Tuning an antibody against an elongation factor-like protein

A glutamine on a short helix, reached by both antibody chains, is the landmark of this site. The target is a translation elongation factor-like protein from the Parcubacteria group, possibly just one domain of it, and the binder is an antibody Fv.

Target sequence: MAEKKEQKIADVTHIYGQIKVAILHILKPLGEGQTIHFKGHTTDFTQQVESMQIEHEQVQKVKKGDDIGLKVDKDVRVGDEVFLVEE

Starting binder: VH: EVQLVESGAEVKKPGSSVKVSCMASGGNFDRQVSSWVRQAPGQGLEWMGGILPFLDIRNYAQKFQGRVTITADASTSTVYMELSSLRSEDTAVYYCARPSSDFSPSSDNDAMDVWGQGTTVTVSS VL: QSALTQPASLSGSPGQSITISCSGSSSNIGAFDSVSWYQQHPGKAPKLIIYDVSKRPSGVSDRLSGSKSGTTASLTISGLQAEDEADYYCSSDDISDGLVFGGGTKLTVL

In silico complex, binder last:
Amino acid sequence: MAEKKEQKIADVTHIYGQIKVAILHILKPLGEGQTIHFKGHTTDFTQQVESMQIEHEQVQKVKKGDDIGLKVDKDVRVGDEVFLVEE
Amino acid sequence: EVQLVESGAEVKKPGSSVKVSCMASGGNFDRQVSSWVRQAPGQGLEWMGGILPFLDIRNYAQKFQGRVTITADASTSTVYMELSSLRSEDTAVYYCARPSSDFSPSSDNDAMDVWGQGTTVTVSS
Amino acid sequence: QSALTQPASLSGSPGQSITISCSGSSSNIGAFDSVSWYQQHPGKAPKLIIYDVSKRPSGVSDRLSGSKSGTTASLTISGLQAEDEADYYCSSDDISDGLVFGGGTKLTVL
């Protein structure tokens, strides 16, 4: 494994499968355009943050304590962890 | 207890549009996906699309992409489905449907437990 | 053409068990654990009887059970009764189409 560490920045708390949306509870700041890594028992993939939504509003940055909707590229599950991919 | 009440039957000409409403009473309108499912006479069920109101995010089946628009009005707890460029093949019963509650945190929770009574749309010349 | 394939019709006698198949693909049943089953009596809206492959909503008889293996889901109805005569539809999330239904199975209880 590379010695570089990814910081955990969110947990997946809910999933809307028909519309391919996950709800993330944010633990650390996250911005549009950053790359995140979903990790869980059956989950291991990366994607860019393209659009984040809070209560009918698209937002470009989010902070600790926010609950956000995010379109996901692949299947995720409640309890999966989300990490920021730094480079 | 969640109930879904749809608007009344419609008779439309080919080439026109129809907009069906679905008013929810009870439940968590804002945080559940409301879906539209249609059934032509003697045919099976077809999922048309769904909307998650509090995020204003929607998805459509490929078959209806470009012809269907699904919207929500949180102030009236109502979801709308508009289908344009109507053809005779669009004659069907149109249902709105959604979950009554979360069934499982580990699932997609997209099962449709509560259904409207159905709205008959007839497309004829 | 339905994304999920079901037999068009099945029949059974009271007291028997029957199994309705629902064949999908790696883009739906194979990719998700989101299989639902719906029962529809004539003139009525569909009723959810199974969700998340094998779970029953409150009030649904334990005579009904669901399972999947690979890309095929199954609904089993044991101890067939007259009221089981209905149309049955499977559904699954789908990578491309959000949610897809099977073509439906007409179950006759003879």
């Amino acid at each position: 494994m590379a010695e570089k560490k990814e910081q955990k920045i969110a947990d997946v708390t809910h999933i809307y499968g028909q519309i391919k949306v996950a709800i993330l509870h944010i633990l650390k700041p996250l911005g549009e355009g950053q790359t995140i890594h979903f990790k869980g028992h059956t989950t291991d993939f990366t994607q860019q943050v393209e659009s984040m939504q809070i209560e009918h509003e698209q937002v470009q940055k989010v902070k600790k304590g926010d609950d956000i909707g995010l379109k996901v590229d692949k299947d995720v599950r409640v309890g999966d962890e989300v990490f920021l991919v730094e480079e | 207890e969640v109930q879904l009440v749809e608007s009344g039957a419609e008779v439309k000409k080919p080439g026109s549009s129809v907009k069906v409403s679905c008013m929810a009473s009870g439940g968590n309108f804002d945080r559940q996906v409301s879906s539209w499912v249609r059934q032509a006479p003697g045919q099976g069920l077809e999922w048309m699309g769904g909307i998650l109101p509090f995020l204003d995010i929607r998805n459509y089946a490929q078959k209806f992409q470009g012809r269907v628009t699904i919207t929500a009005d949180a102030s009236t707890s109502t979801v709308y489905m508009e289908l344009s460029s109507l053809r005779s093949e669009d004659t069907a019963v149109y249902y709105c449907a959604r979950p009554s509650s979360d069934f499982s945190p580990s699932s997609d929770n997209d099962a449709m437990d509560v259904w409207g009574q159905g709205t008959t749309v007839t497309v004829s010349s | 053409q339905s994304a999920l394939t079901q037999p068009a019709s099945l029949s059974g006698s009271p007291g028997q068990s029957i199994t309705i198949s629902c064949s999908g693909s790696s883009s739906n049943i194979g990719a998700f654990d989101s299989v639902s089953w719906y029962q529809q009596h004539p003139g009525k809206a569909p009723k959810l009887i199974i969700y998340d492959v094998s779970k029953r909503p409150s009030g649904v008889s334990d005579r009904l059970s669901g399972s999947k293996s690979g890309t095929t889901a199954s609904l089993t109805i044991s101890g067939l009764q007259a009221e089981d005569e209905a149309d049955y539809y499977c559904s699954s999330d789908d990578i491309s189409d959000g949610l897809v239904f099977g073509g439906g199975t007409k179950l006759t209880v003879l």

Every structure and binding outcome here comes from a model, and none has been measured. Binder residues are marked HC (heavy chain) or LC (light chain), and unmarked residues belong to the target. Numbering runs sequentially along each chain.

That glutamine, Gln18, meets HC Ser35, HC Trp47, HC Asp110 and LC Leu99. CDR-H2 lies across Tyr16, Ile19 and Val21 and reaches the loop from Gln53 to His56, while CDR-L1 faces Asp75 and Arg77. Each mutant is made from and compared with the reference, the best design so far.

Does the mutant with LC F32I and LC I95L lose affinity for the target? Result: No, predicted affinity is preserved. In CDR-L1, isoleucine rests against Asp75 as phenylalanine does, and LC residue 95, in CDR-L3, still only grazes the target. Both replacements stay hydrophobic, which may explain the tolerance. Neither is kept.

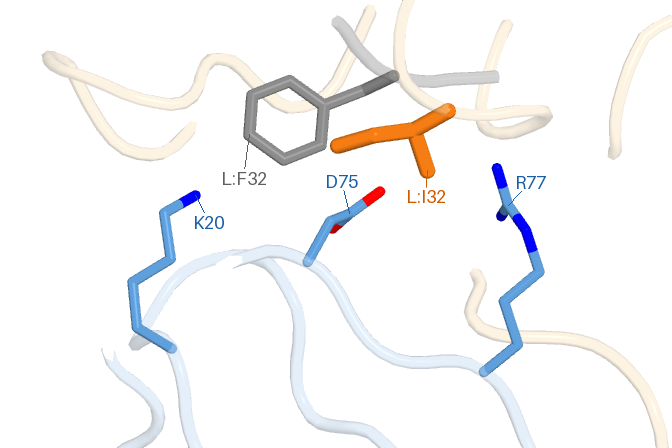
LC F32I, with the old side chain gray, the new one orange, and target residues Lys20, Asp75 and Arg77 blue. Each close-up shows one of several predicted models, with close polar atoms joined by dashes; a bond that most other predictions lack is treated as absent in the text.

How would binding shift if the binder took on HC L52Y and HC D110G? Result: It would likely weaken sharply, and the model finds no reliable pose. In the reference, HC Leu52 of CDR-H2 sits against Tyr16 and Ile19, and HC Asp110 of CDR-H3 hydrogen bonds to the backbone of Gly17 and Gln18. Tyrosine may crowd the first spot and glycine empty the second, but their effects cannot be separated.

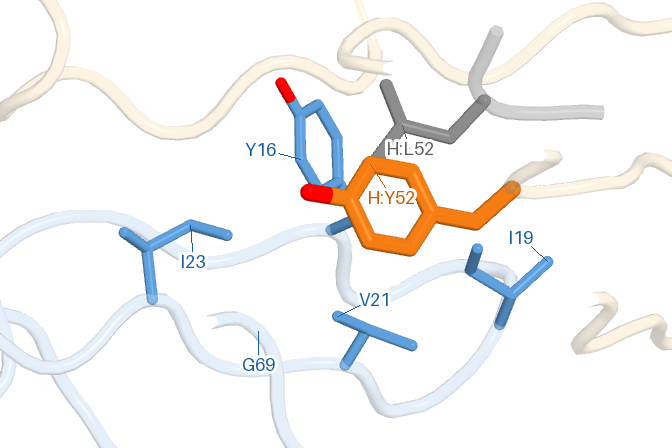
HC L52Y with Tyr16, Ile19 and Val21.

Would you expect HC L52E to loosen the binder's hold? Result: Yes, the predicted hold loosens greatly, again without a trustworthy pose. Glutamate would bring a charge to the greasy surface of Tyr16 and Ile19, where shedding its water is probably costly.

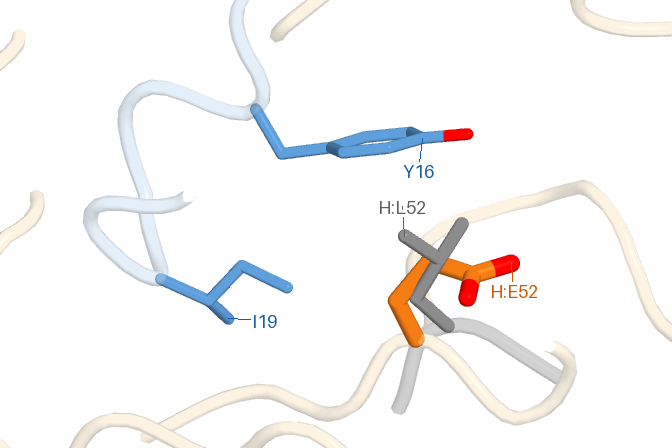
HC L52E with Tyr16 and Ile19.

Does the HC L55G mutant lose affinity? Result: Yes, much of its predicted affinity is lost, and no dependable pose emerges. HC Leu55, in CDR-H2, lies against Gln53 and Gly69. Glycine presumably gives up that packing and may make the loop floppier.

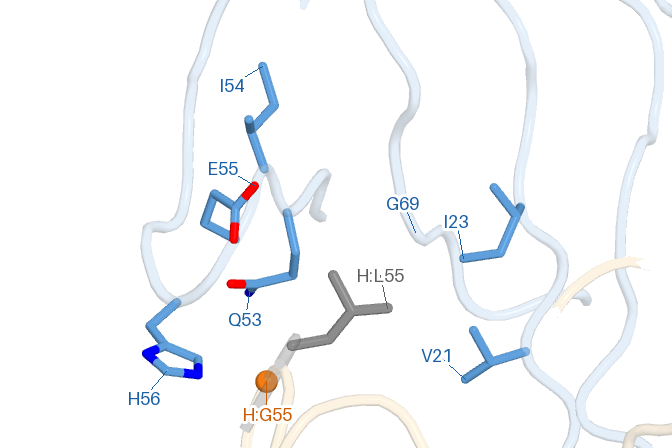
HC L55G with Val21, Gln53 and Gly69.

How would binding shift with LC F32E? Result: It is predicted to stay about level, so the reference stands. Glutamate keeps the contact with Asp75 but puts like charges together, and the salt bridge from LC Asp33 to Arg77 disappears. The contacts do not explain why this costs so little.

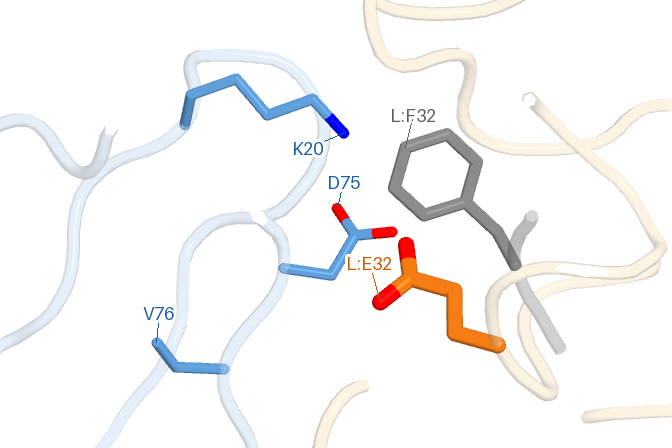
LC F32E with Lys20, Asp75 and Val76.

Would you expect HC S106F and LC G98L to loosen the hold? Result: Yes, it loosens in the model. The phenylalanine in CDR-H3 finds no lasting contact, while the leucine in CDR-L3 presses on Lys20, which glycine only brushes. HC Trp47 and HC Asn59 lose their hydrogen bonds to Gln18, so added bulk at either position may disturb the fit.

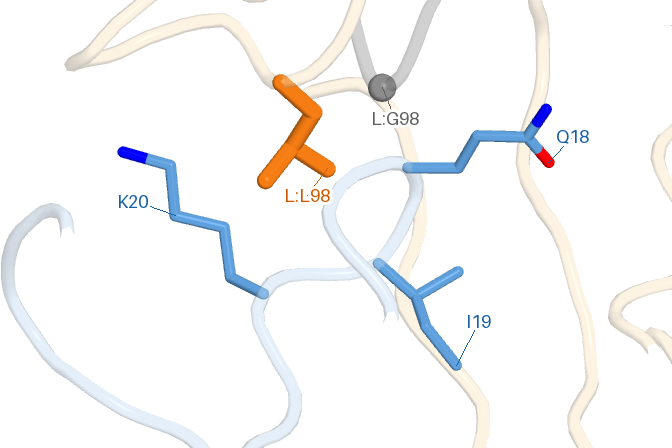
LC G98L with Gln18, Ile19 and Lys20.

Does the HC D110H mutant lose affinity? Result: No, predicted affinity is about the same, and the reference stays. Histidine only skims Gln18, giving up aspartate's hydrogen bonds, and HC Trp47 loses its contact with Gln18 too. Those bonds appear dispensable here.

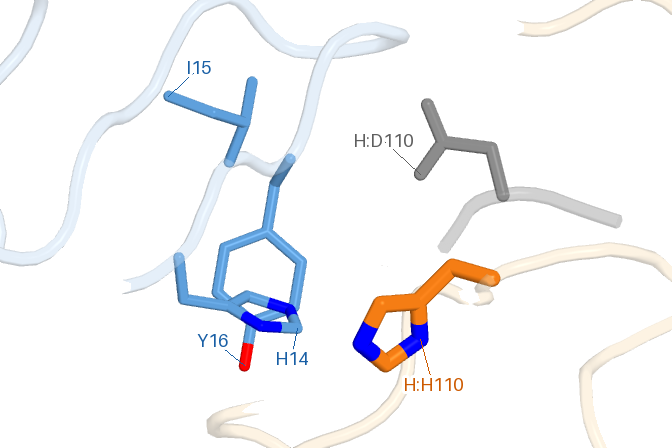
HC D110H with His14, Ile15 and Tyr16, the old binder laid onto the new pose.

How would binding shift with HC L55I? Result: The model expects no real shift, and leucine stays. Isoleucine keeps the contact with Gln53 and trades Gly69 for Val21. Taken with the glycine mutant, this suggests that hydrophobic bulk matters more than exact shape.

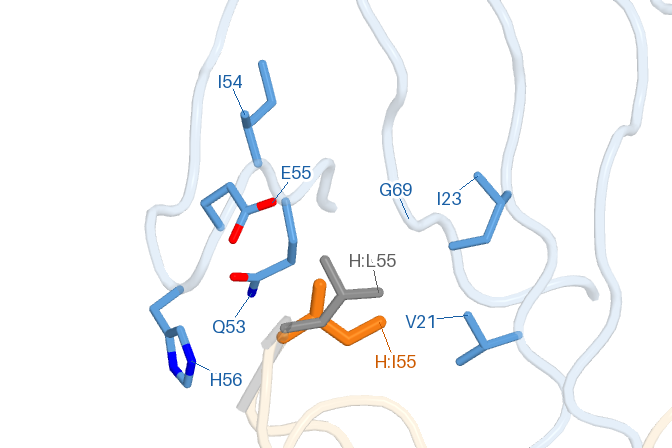
HC L55I with Val21, Gln53 and Gly69.

Would you expect HC F54W and LC F32R to loosen the hold? Result: No, the predicted hold is essentially unchanged, and neither is adopted. In CDR-H2, tryptophan keeps phenylalanine's packing on Glu55 and backbone bond to His56, and also reaches Ile23. Arginine merely brushes Asp75, and the LC Asp33 salt bridge is lost. Gains and losses may cancel.

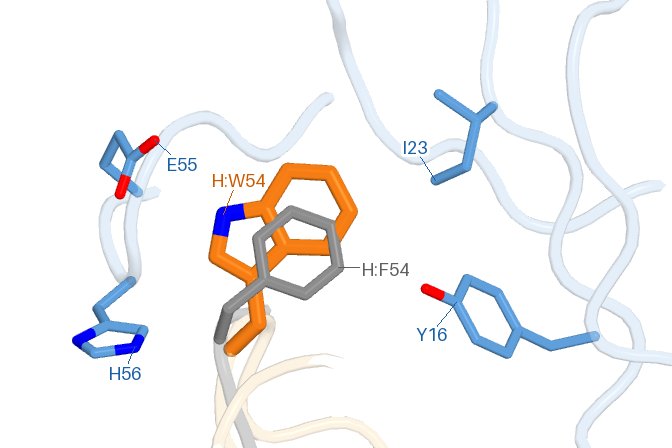
HC F54W with Ile23, Glu55 and His56.

Does the mutant with HC D108N and LC F32Y lose affinity? Result: No, it gains predicted affinity and becomes the reference. Asparagine in CDR-H3 grazes Ile15 and Gly17 as aspartate does, and tyrosine still rests on Asp75. These contacts offer no explanation. Removing a charge or adding a hydroxyl near an acid could each help.

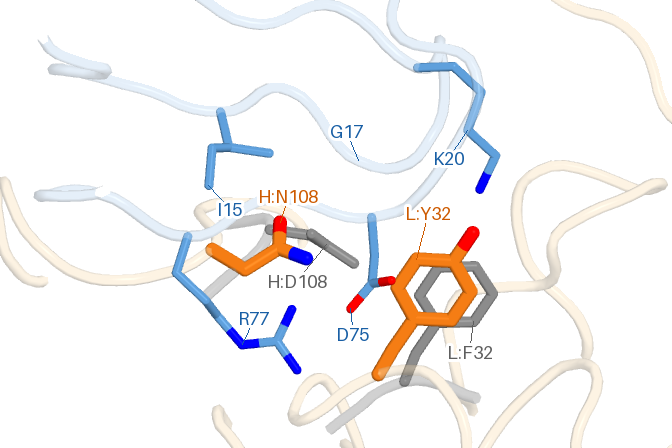
HC D108N and LC F32Y with Ile15, Gly17 and Asp75.

How would binding shift with HC M112F? Result: It is predicted to strengthen, and the replacement is carried forward. Either side chain makes only light contact with Gln18, but nearby HC Asn109 now hydrogen bonds to the Ile15 backbone and leans on Tyr16, while HC Asp110 lets go of Gly17. The ring may work indirectly by reseating CDR-H3.

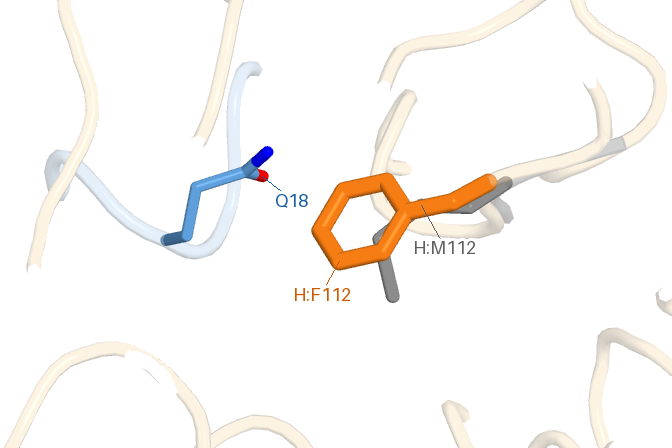
HC M112F with Gln18.

Would you expect HC F54L and LC G98T to loosen the hold? Result: Yes, the modelled hold loosens greatly. Leucine retains a backbone bond to His56 but no longer covers Glu55, and the salt bridge from HC Arg31 to Glu55 breaks. Threonine swaps glycine's backbone bond to Lys20 for contact with Gln18. Either replacement could be responsible.

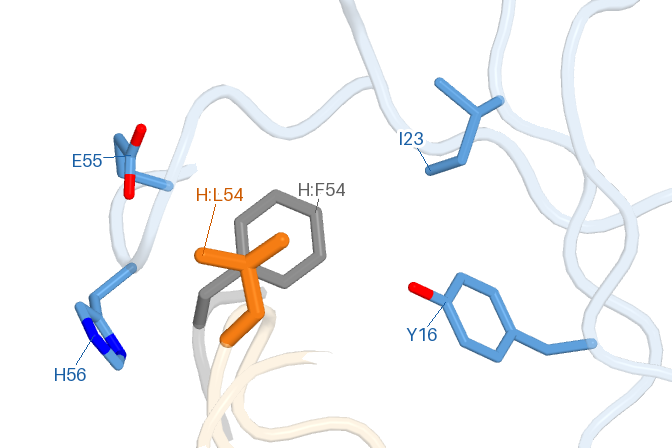
HC F54L with Ile23, Glu55 and His56.

Does the LC Y32R mutant lose affinity? Result: Yes, predicted affinity drops. Arginine lies against Asp75 as tyrosine does, without forming a salt bridge, and LC Asp33 loses its own bridge to Arg77. A positive charge so near Arg77 may be unwelcome, although the earlier arginine mutant, which also carries HC F54W, shows no net penalty.

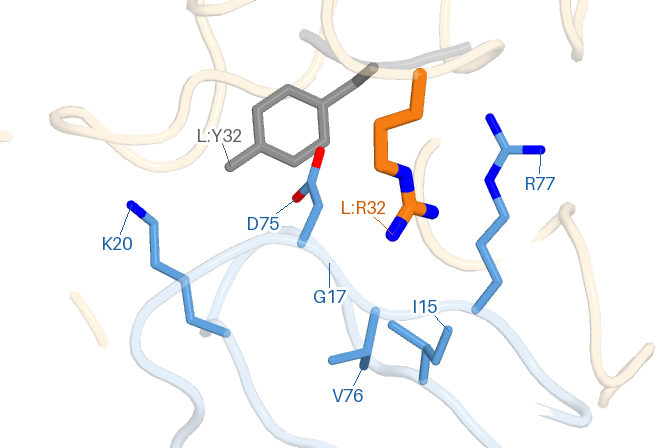
LC Y32R with Lys20, Asp75 and Arg77.

How would binding shift with HC F54V? Result: It would likely weaken. Valine keeps both the Glu55 contact and the His56 backbone bond, so no lost contact accounts for this. With tryptophan tolerated and the leucine mutant faring badly, a broad aromatic face seems to suit this loop.

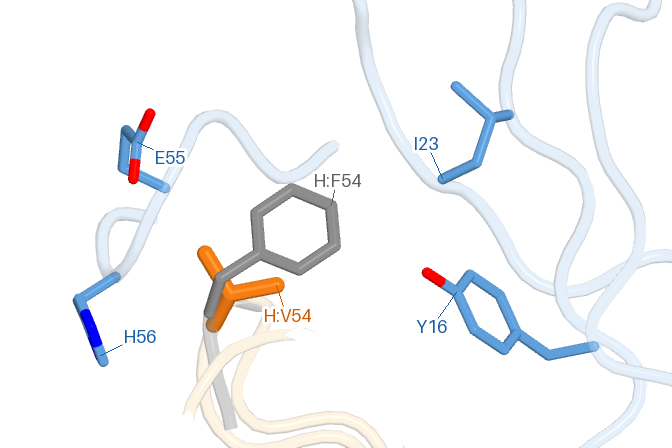
HC F54V with Ile23, Glu55 and His56.

Would you expect HC I57L and HC S106P to loosen the hold? Result: No, the predicted hold tightens, and both join the reference. In CDR-H2, leucine keeps isoleucine's contacts with Val21 and Gln53 but leaves Ile19, and the neighboring HC Arg58 backbone now bonds to Lys71. Proline, like serine, makes no lasting contact, yet may stiffen CDR-H3, where HC Asp102 gains a hydrogen bond to His14. The credit cannot be divided.

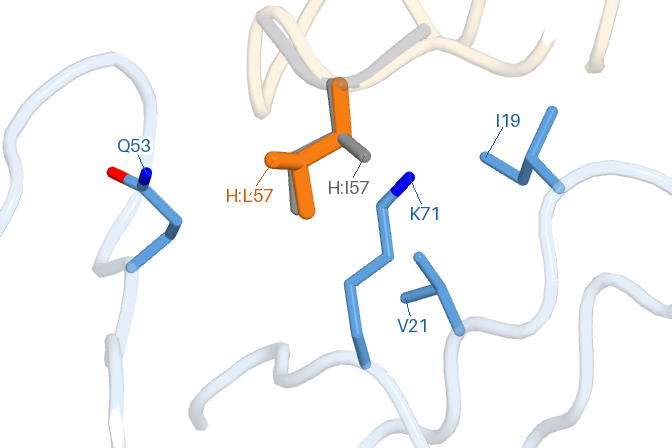
HC I57L with Ile19, Val21, Gln53 and Lys71.

Does the mutant with HC F112Y and LC Y32F lose affinity? Result: Yes, predicted affinity is lost. HC Tyr112 adds a hydrogen bond to Gln18 and LC Phe32 still meets Asp75, but HC Asp102 parts from His14 and HC Leu55 from Glu55. The new bond evidently does not make up for the losses, whichever replacement causes them.

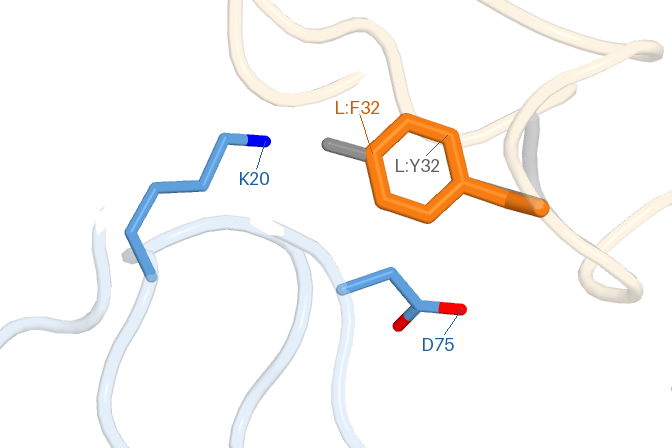
LC Y32F with Lys20 and Asp75.

How would binding shift with HC D110L? Result: It would likely weaken a great deal. Leucine sits against Gln18 as aspartate now does, but HC Ser35 loses its hydrogen bond to that glutamine and HC Val33 its packing, despite new bonds elsewhere. Since histidine is tolerated in an earlier reference, polarity may matter here more than charge.

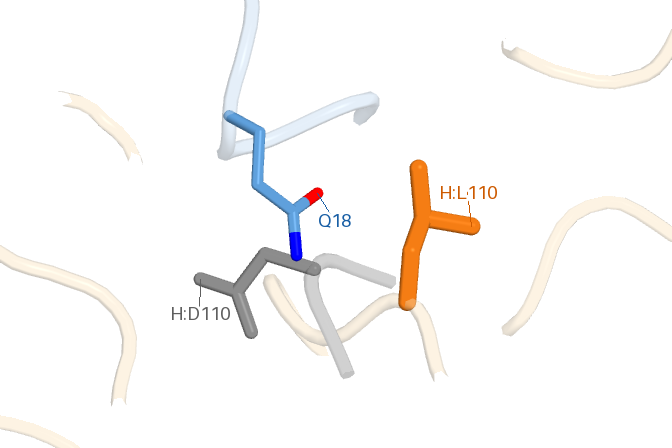
HC D110L with Gln18.

Would you expect HC D30S and LC A31G to loosen the hold? Result: No, the modelled hold barely changes, and the reference stands. Serine in CDR-H1 removes a like charge near Glu55, while glycine in CDR-L1 grazes Asp75 as alanine does. Any relief may be offset, because the HC Arg31 salt bridge and the HC Phe54 contacts with Glu55 and His56 vanish.

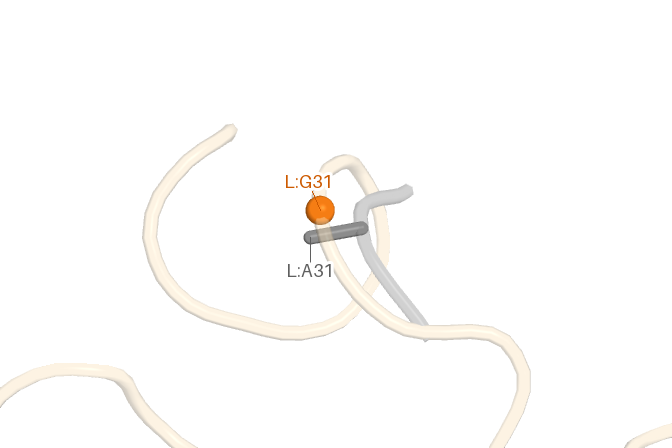
LC A31G, with no target residue close enough to be drawn.

The best design overall carries HC I57L, HC S106P, HC D108N, HC M112F and LC F32Y. It is predicted to bind far better than the starting antibody, and its modelled interface is confident.

Final binder: VH: EVQLVESGAEVKKPGSSVKVSCMASGGNFDRQVSSWVRQAPGQGLEWMGGILPFLDLRNYAQKFQGRVTITADASTSTVYMELSSLRSEDTAVYYCARPSSDFSPPSNNDAFDVWGQGTTVTVSS VL: QSALTQPASLSGSPGQSITISCSGSSSNIGAYDSVSWYQQHPGKAPKLIIYDVSKRPSGVSDRLSGSKSGTTASLTISGLQAEDEADYYCSSDDISDGLVFGGGTKLTVL

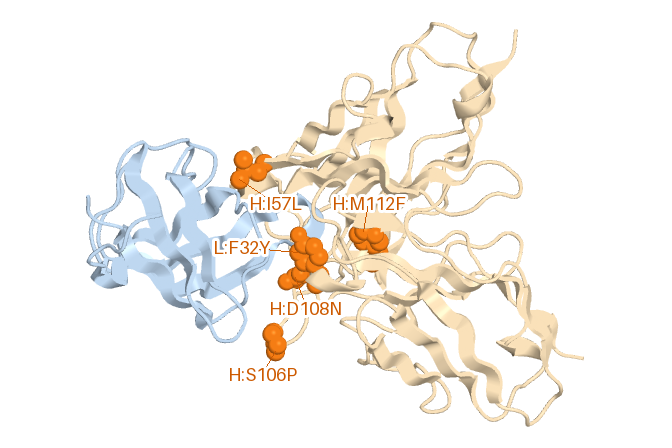
The whole final complex, with the target pale blue, the binder pale orange and the side chains that differ from the start as orange spheres.

So what does this target want? The predictions favor a hydrophobic CDR-H2: leucine at HC 52 against Tyr16 and Ile19, an aromatic ring at HC 54 over Glu55, and leucine or isoleucine at HC 55 beside Gln53. Around Gln18, they favor keeping HC Ser35, a polar side chain at HC 110 and phenylalanine at HC 112. The best design also retains the salt bridges from HC Arg31 to Glu55 and from LC Asp33 to Arg77. HC Asn108 with LC Tyr32, and HC Leu57 with HC Pro106, are supported as pairs.

The predictions argue against a negative charge at HC 52, glycine at HC 55, smaller aliphatic side chains at HC 54, leucine at HC 110 and arginine in place of LC Tyr32. Glycine looks safest at LC 98, though both larger residues tried there come with a second replacement.